# Fitting a small β-sheet to a nucleoid-associated protein

The starting design was a 63-residue minibinder that laid its β-strands against nucleoid-associated protein J3U87_11015, from Acanthopleuribacteraceae. Every structure and binding effect described here is a computational prediction, not a measurement.

Target sequence: MFDMNQIQQLMGQAQQAQQQMKERLAKMAIQGSAGGSAVQVVVNGNKEVTKITINPTAMEDPEYLADMILAALNSAYAEVDNQVKDSLSGMLGGIDMSQIANLFRQ

Starting binder: MRKWLRTKDYILIAELEEEDGLLVVRIYFIPIADPGKAPLSEFRPSKIGPDAVEFSVRQIPLN

Predicted structure:
Amino acid sequence: MFDMNQIQQLMGQAQQAQQQMKERLAKMAIQGSAGGSAVQVVVNGNKEVTKITINPTAMEDPEYLADMILAALNSAYAEVDNQVKDSLSGMLGGIDMSQIANLFRQ
Amino acid sequence: MRKWLRTKDYILIAELEEEDGLLVVRIYFIPIADPGKAPLSEFRPSKIGPDAVEFSVRQIPLN
């Protein structure tokens, strides 16, 4: 028999875990680069682009610059899924993955 | 100037424009499974150095 205090505590714990995971993913920095020193980008675990750095010499050729930006982003996004998985495994060490799956099933 | 790249899972679009003599970079990340939820990200110069120009993001809602 669950009383209201136990239900409220479980819901609060789930909300805290979800918020902590979102914050952990937002703090991740996955770098991508293209054209040597021409373009560097940073993407977080939520697949958001957070920073772009461009060498001024690359700005002289906008077509080349656009290609290098896309290449750098593609490189970073290709790595995001791997680094998210590694981060969650480290964060969830000792936590049963079935408990997490049950939260999403309910 | 606009270029795009399509992968199995998403489409990336980069738009380069000039506003007030400064480069503006707009990035669209469009998941192929749910293309209607991709917000526009706009990057403007925030720190200018001799070998690197940093661009800061401004999230633009799609309404």

The binder's fifth strand paired with a target strand, with backbone hydrogen bonds from binder V53 to target I54 and from binder F55 to target I52. Nearby, binder F43 rested on target V49, K51 and I52.

The sheet also covered a helical surface. Binder L5, L12, A14, L16, V25 and I27 met a largely nonpolar stripe that included target A66, I69, L70, L73 and Y77, while binder K3 formed salt bridges with target E63 and D67. Each candidate below was made from the baseline, the best design up to that point.

## The paired strand and the helical face

Putting K3→I and F55→R into the binder made predicted affinity fall sharply. No reliable pose emerged. The edits removed a charge that had faced two acidic residues and added one where a ring had touched target I52, I54 and M59, so either could have been costly.

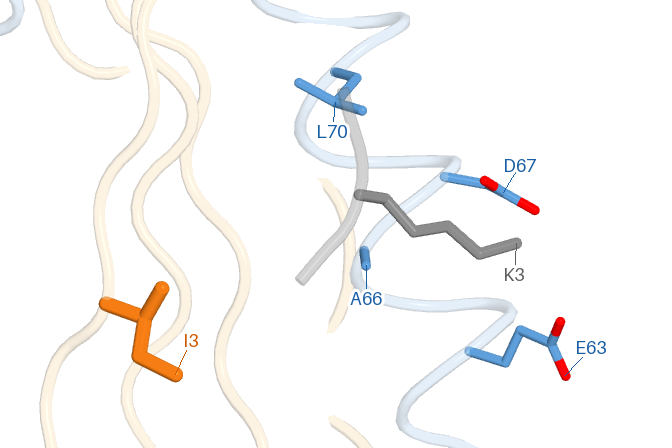
K3→I laid onto the earlier pose near target E63, A66, D67 and L70, with the old side chain gray, the new one orange and target residues blue. The close-ups each come from a single predicted structure, whose polar contacts are dashed; a bond that most other predictions lack is treated as absent in the text.

The next candidate, L5→Y with F43→Q, was a large predicted regression from the baseline. Binder L5 had lain against target L70 and N74, and F43 against the target strand. Crowding at one site or polarity at the other may have hurt, but the complex was too uncertain to tell.

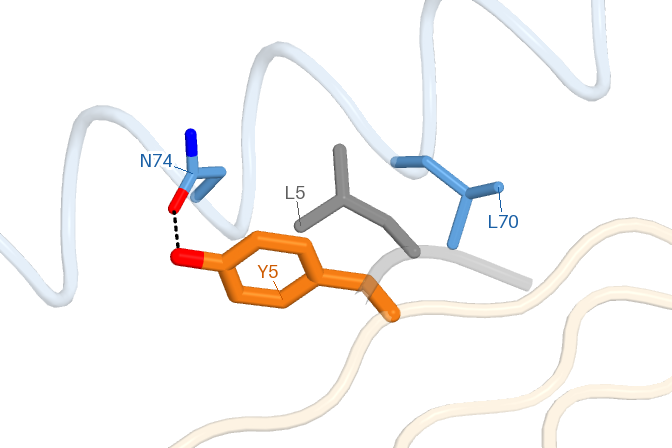
L5→Y beside target L70 and N74.

P50→I with V53→W was predicted to impair binding. Neither new side chain kept a steady hold on the target. Binder P50 had only grazed target P56, whereas V53 had touched target M59 and supplied a backbone bond to I54, which suggests that weakened strand pairing contributed.

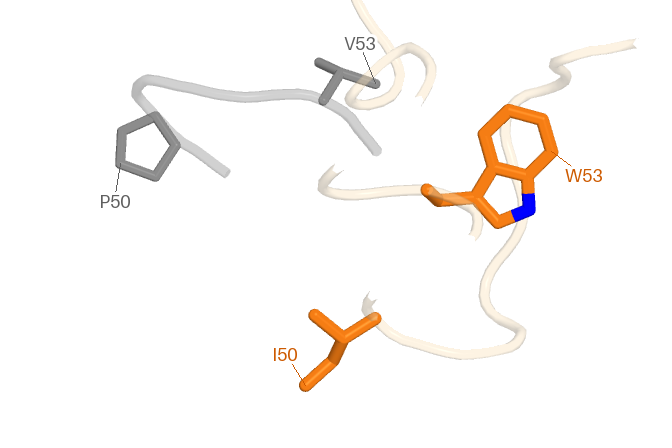
V53→W and P50→I, with the old binder laid onto the new pose.

Against the target, the form with A52→L and F55→V was predicted to perform worse than the baseline. Binder L52 gained contact with target T53, but binder V55 lost both the ring's nonpolar contacts and the backbone bond to target I52. That appears to have been a poor trade.

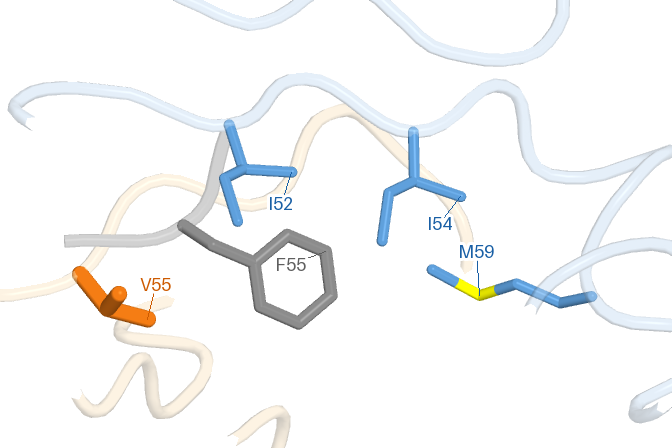
F55→V with target I52, I54 and M59.

The K3→L edit compromised predicted affinity. Leucine still touched target A66 but could not form the salt bridges to E63 and D67. As the only edit in this candidate, it pointed to the value of a positive charge beside that acidic patch.

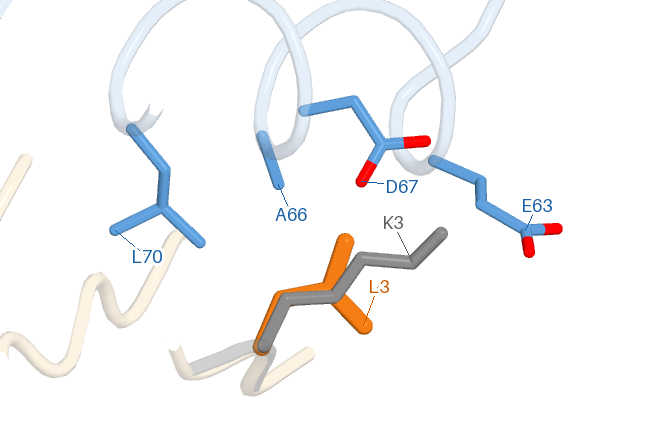
K3→L near target E63, A66, D67 and L70.

With L16→W and A52→F, the complex was predicted to form less readily, and its geometry was uncertain. Binder L16 had fitted against target P62, L65 and A66, while binder A52 had only skimmed the target strand. Either large ring may have been hard to accommodate.

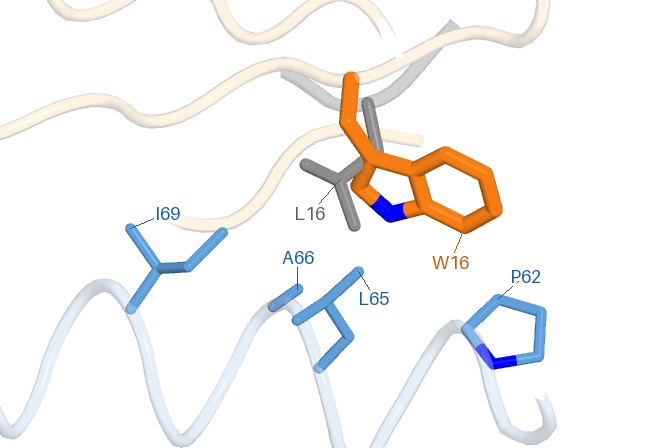
L16→W beside target P62, L65, A66 and I69.

When W4→Y and L16→Y went into the binder, predicted affinity held. Position 4 still only brushed target L70. Binder Y16 kept leucine's contacts and added a hydrogen bond to the backbone of target P62, so a ring could fit here. Without a clear gain, neither edit was kept.

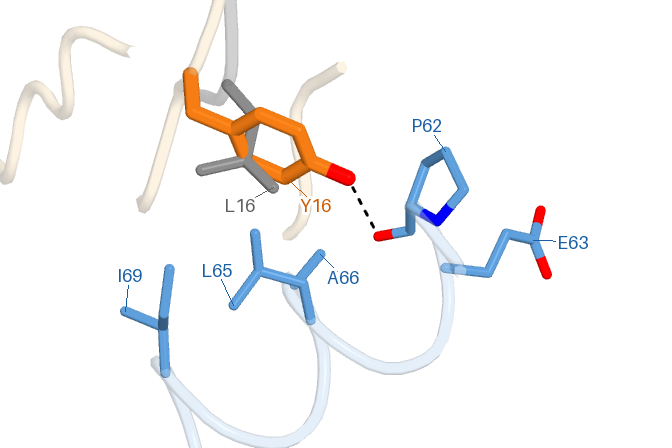
L16→Y among target P62, E63, L65, A66 and I69.

## The binder's fourth strand

The pairing of T7→S and F43→Q came out as a computed step back from the baseline. Position 7 stayed at the fringe near target N74, but binder Q43 kept none of the phenylalanine's steady contacts. The whole binder shifted and lost the backbone bond from its V53 to target I54. A polar amide may have been ill suited to this mostly nonpolar spot.

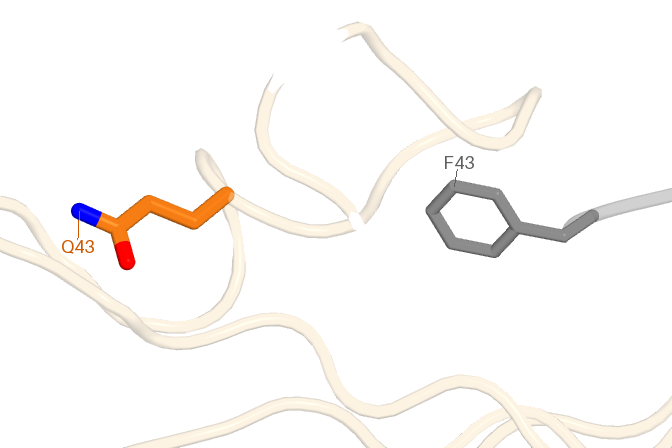
F43→Q, with the old binder laid onto the new pose.

F43→A alone was predicted to improve binding, and it became the new baseline. Alanine gave up the ring's contacts and only just reached target I52. Elsewhere, binder I27 and S41 settled against target V49, and binder L16 traded target P62 for I69. A small nonpolar side chain may have let the sheet seat better than either phenylalanine or glutamine allowed.

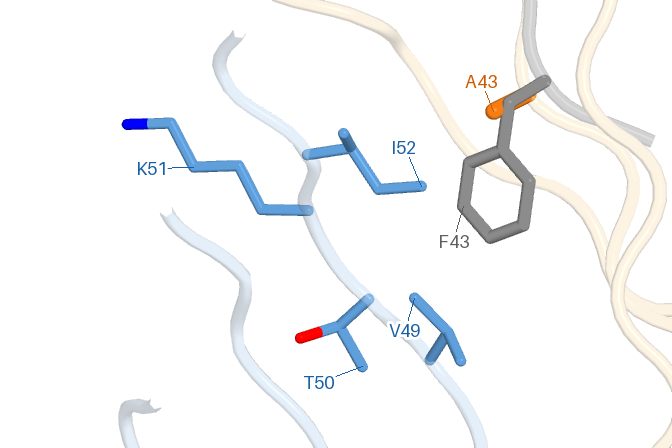
F43→A beside target V49, T50, K51 and I52.

## The center of the sheet and its borders

The form carrying L12→F and F55→P performed far worse than the baseline in the predictions, with no dependable pose. Proline lacks the backbone NH used in strand pairing, which could have disrupted the bond to target I52. Phenylalanine might also have crowded the site where binder L12 had met target L73, N74 and Y77.

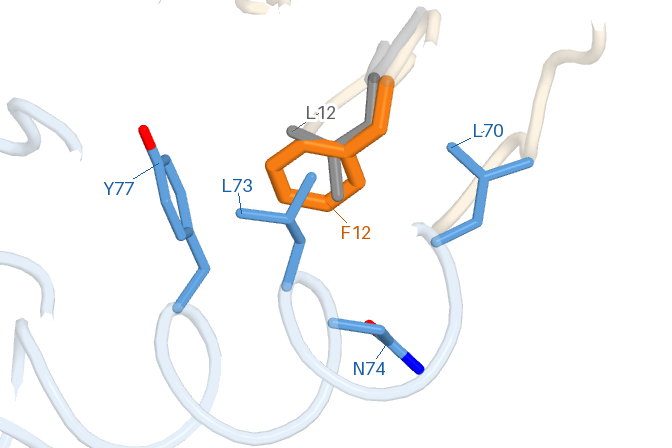
L12→F near target L70, L73, N74 and Y77.

The M1→N and D51→E edits left predicted affinity about the same and were not kept. Position 1 loosened its contact with target P62 and E63, and position 51 lost a backbone hydrogen bond to target N55. These peripheral interactions seemed to contribute little.

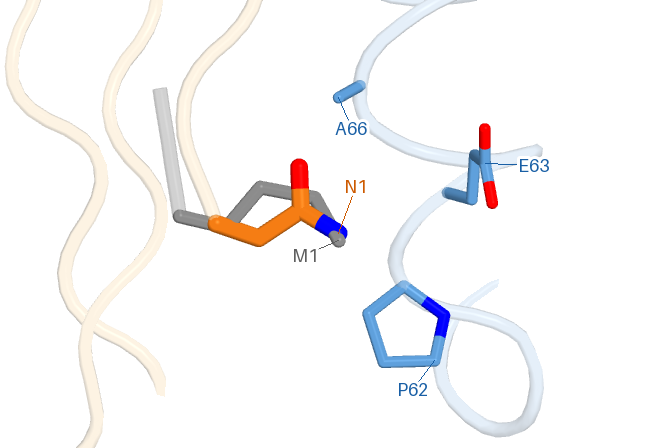
M1→N near target P62, E63 and A66.

After S41→D and Q59→Y, the complex was expected to form far less readily. Binder S41 had touched target V49, while binder Q59 had lain against target E48 and bonded to the V49 backbone. The new pose was unreliable, so repulsion between the aspartate and target E48, or a poorly fitting tyrosine, remained only guesses.

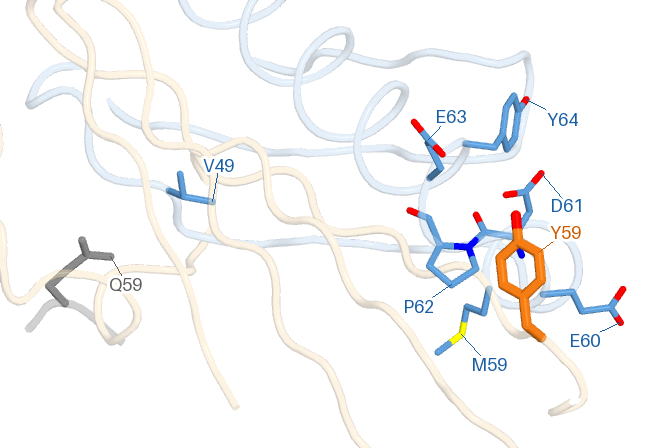
Q59→Y laid onto the earlier pose, with target V49 and M59 through Y64.

Introducing K3→P and F29→L lowered predicted affinity. Binder L29 still touched target K47 and Y77, as the ring had. Binder P3 met target A66 and L70 but gave up the salt bridges, echoing the earlier leucine edit there. Proline may also have strained the first strand.

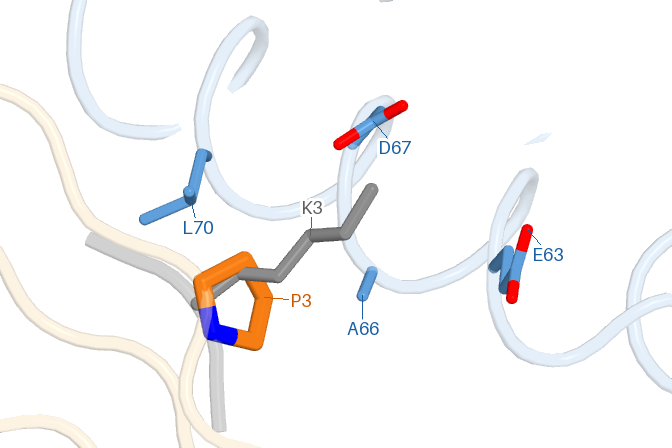
K3→P beside target E63, A66, D67 and L70.

The candidate with L5→N and F55→S was a steep predicted decline from the baseline. Binder N5 hydrogen-bonded to target N74 but no longer covered L70, and binder S55 lost hold of target I52 and I54. The pose moved and both strand-pairing bonds disappeared. Small polar groups apparently could not replace this pair of nonpolar side chains.

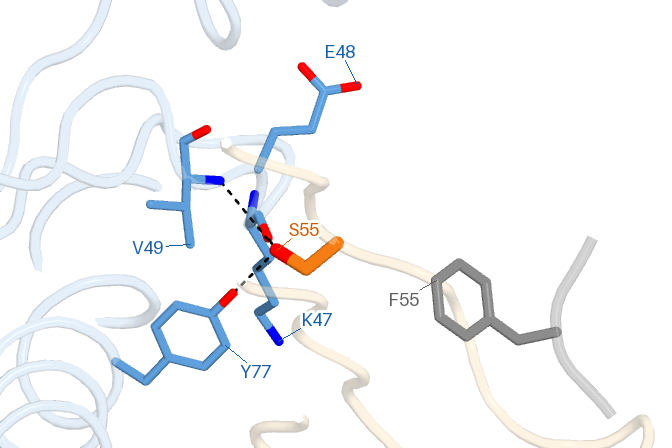
F55→S near target K47, E48, V49 and Y77, with the old binder laid onto the new pose.

L12→D was expected to weaken binding. Aspartate touched target L70 and Y77 but lost leucine's contacts with target L73 and N74. Moving a charged group out of water and onto a nonpolar surface is costly, which likely contributed here.

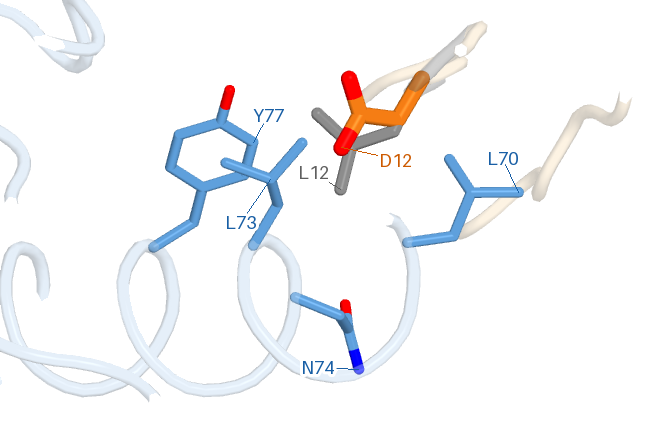
L12→D among target L70, L73, N74 and Y77.

Against the target, the L16→M form was modelled on a par with the baseline and was not carried forward. Flexible, nonpolar methionine kept the contacts with target L65, A66 and I69 and also reached P62. As with tyrosine here, an extra contact brought no clear benefit.

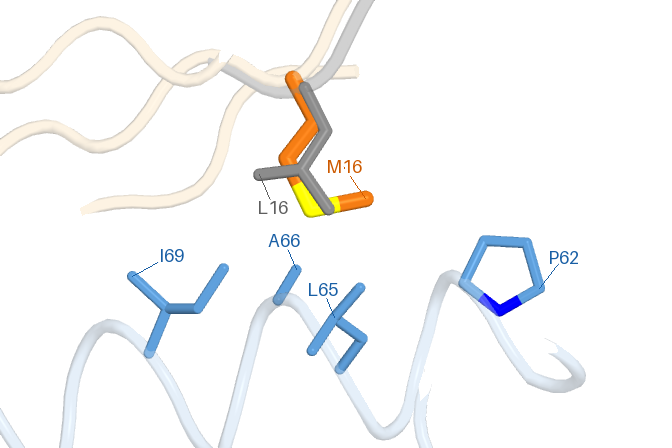
L16→M beside target P62, L65, A66 and I69.

The F55→V edit, this time alone, severely reduced predicted affinity. Valine sat against target V49, T50 and K51 instead of I52 and I54, and the backbone bonds from binder positions 53 and 55 were both lost. Valine generally suits β-strands, so the result suggests that the larger ring was needed to keep the two strands aligned.

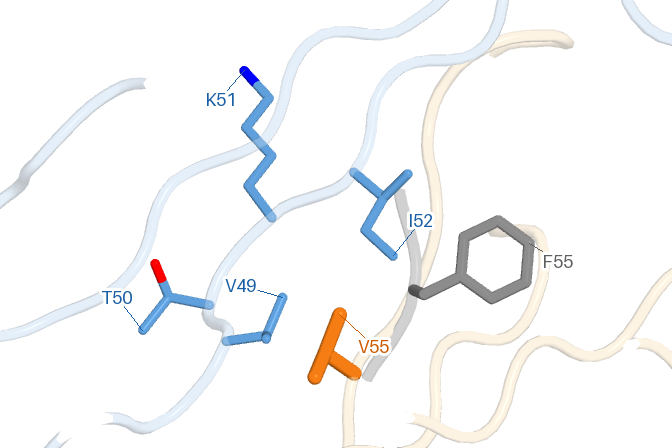
F55→V near target V49, T50, K51 and I52, with the old binder laid onto the new pose.

## The loop leading into the target strand

With E17→D and P39→K, the complex was predicted to form far more readily, and both edits joined the baseline. Position 17 had no steady target contact before or after. Binder P39 had only grazed target K47, whereas K39 lay along target K47 and E48 and formed a salt bridge with E48. Binder S41 also gained a hydrogen bond to the backbone of target V49. The contacts suggest lysine as the likelier cause, although neither edit was tried alone.

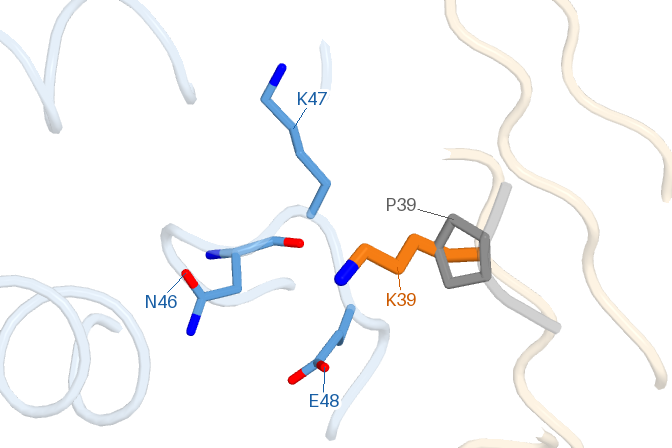
P39→K beside target N46, K47 and E48.

When E54→F and Q59→L were introduced, predicted affinity held steady, and the baseline stayed as it was. Binder F54 made firmer contact with target T53. Binder L59 still touched target E48, but the hydrogen bonds from binder positions 59 and 41 to the target V49 backbone were gone. The gains and losses may have cancelled, or each may have been small.

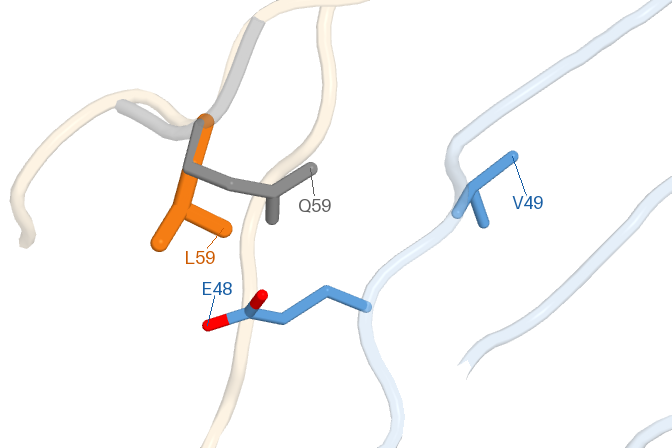
Q59→L beside target E48 and V49.

## The interface as a whole

The best design carried E17→D, P39→K and F43→A. It was predicted to bind far better than the starting design, with a confidently modelled interface.

Final binder: MRKWLRTKDYILIAELDEEDGLLVVRIYFIPIADPGKAKLSEARPSKIGPDAVEFSVRQIPLN

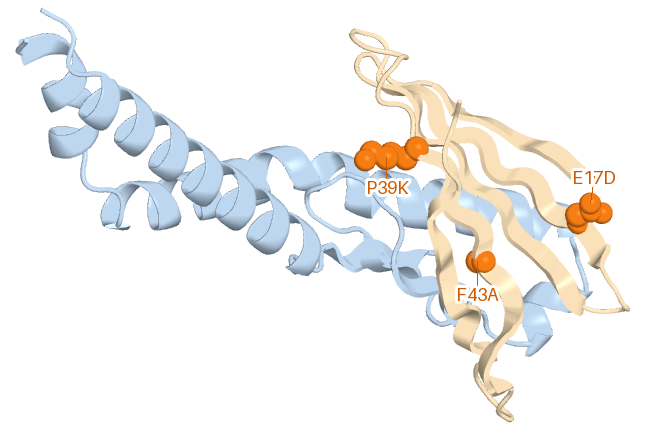
The final complex, with the target pale blue, the binder pale orange and side chains that differ from the start as orange spheres.

Along the target strand, the predictions favored backbone pairing through binder V53 and F55, with the phenylalanine ring against target I52 and I54. Every candidate that replaced that ring fared worse. At binder position 43, however, the predictions favored small alanine over a ring, and both candidates with glutamine there lost ground.

On the helical face, the predictions favored nonpolar side chains, with leucine at binder positions 5 and 12. Binder position 16 was more forgiving, accepting leucine, methionine or tyrosine. At the edges, they favored positive charges beside acidic residues: binder K3 at target E63 and D67, and probably binder K39 at target E48.

The clearest changes to avoid were shrinking binder F55, removing the charge at K3 and putting an acid at position 12. Paired edits also cautioned, less conclusively, against proline at binder positions 3 and 55, tryptophan at 16 and 53, and aspartate at 41.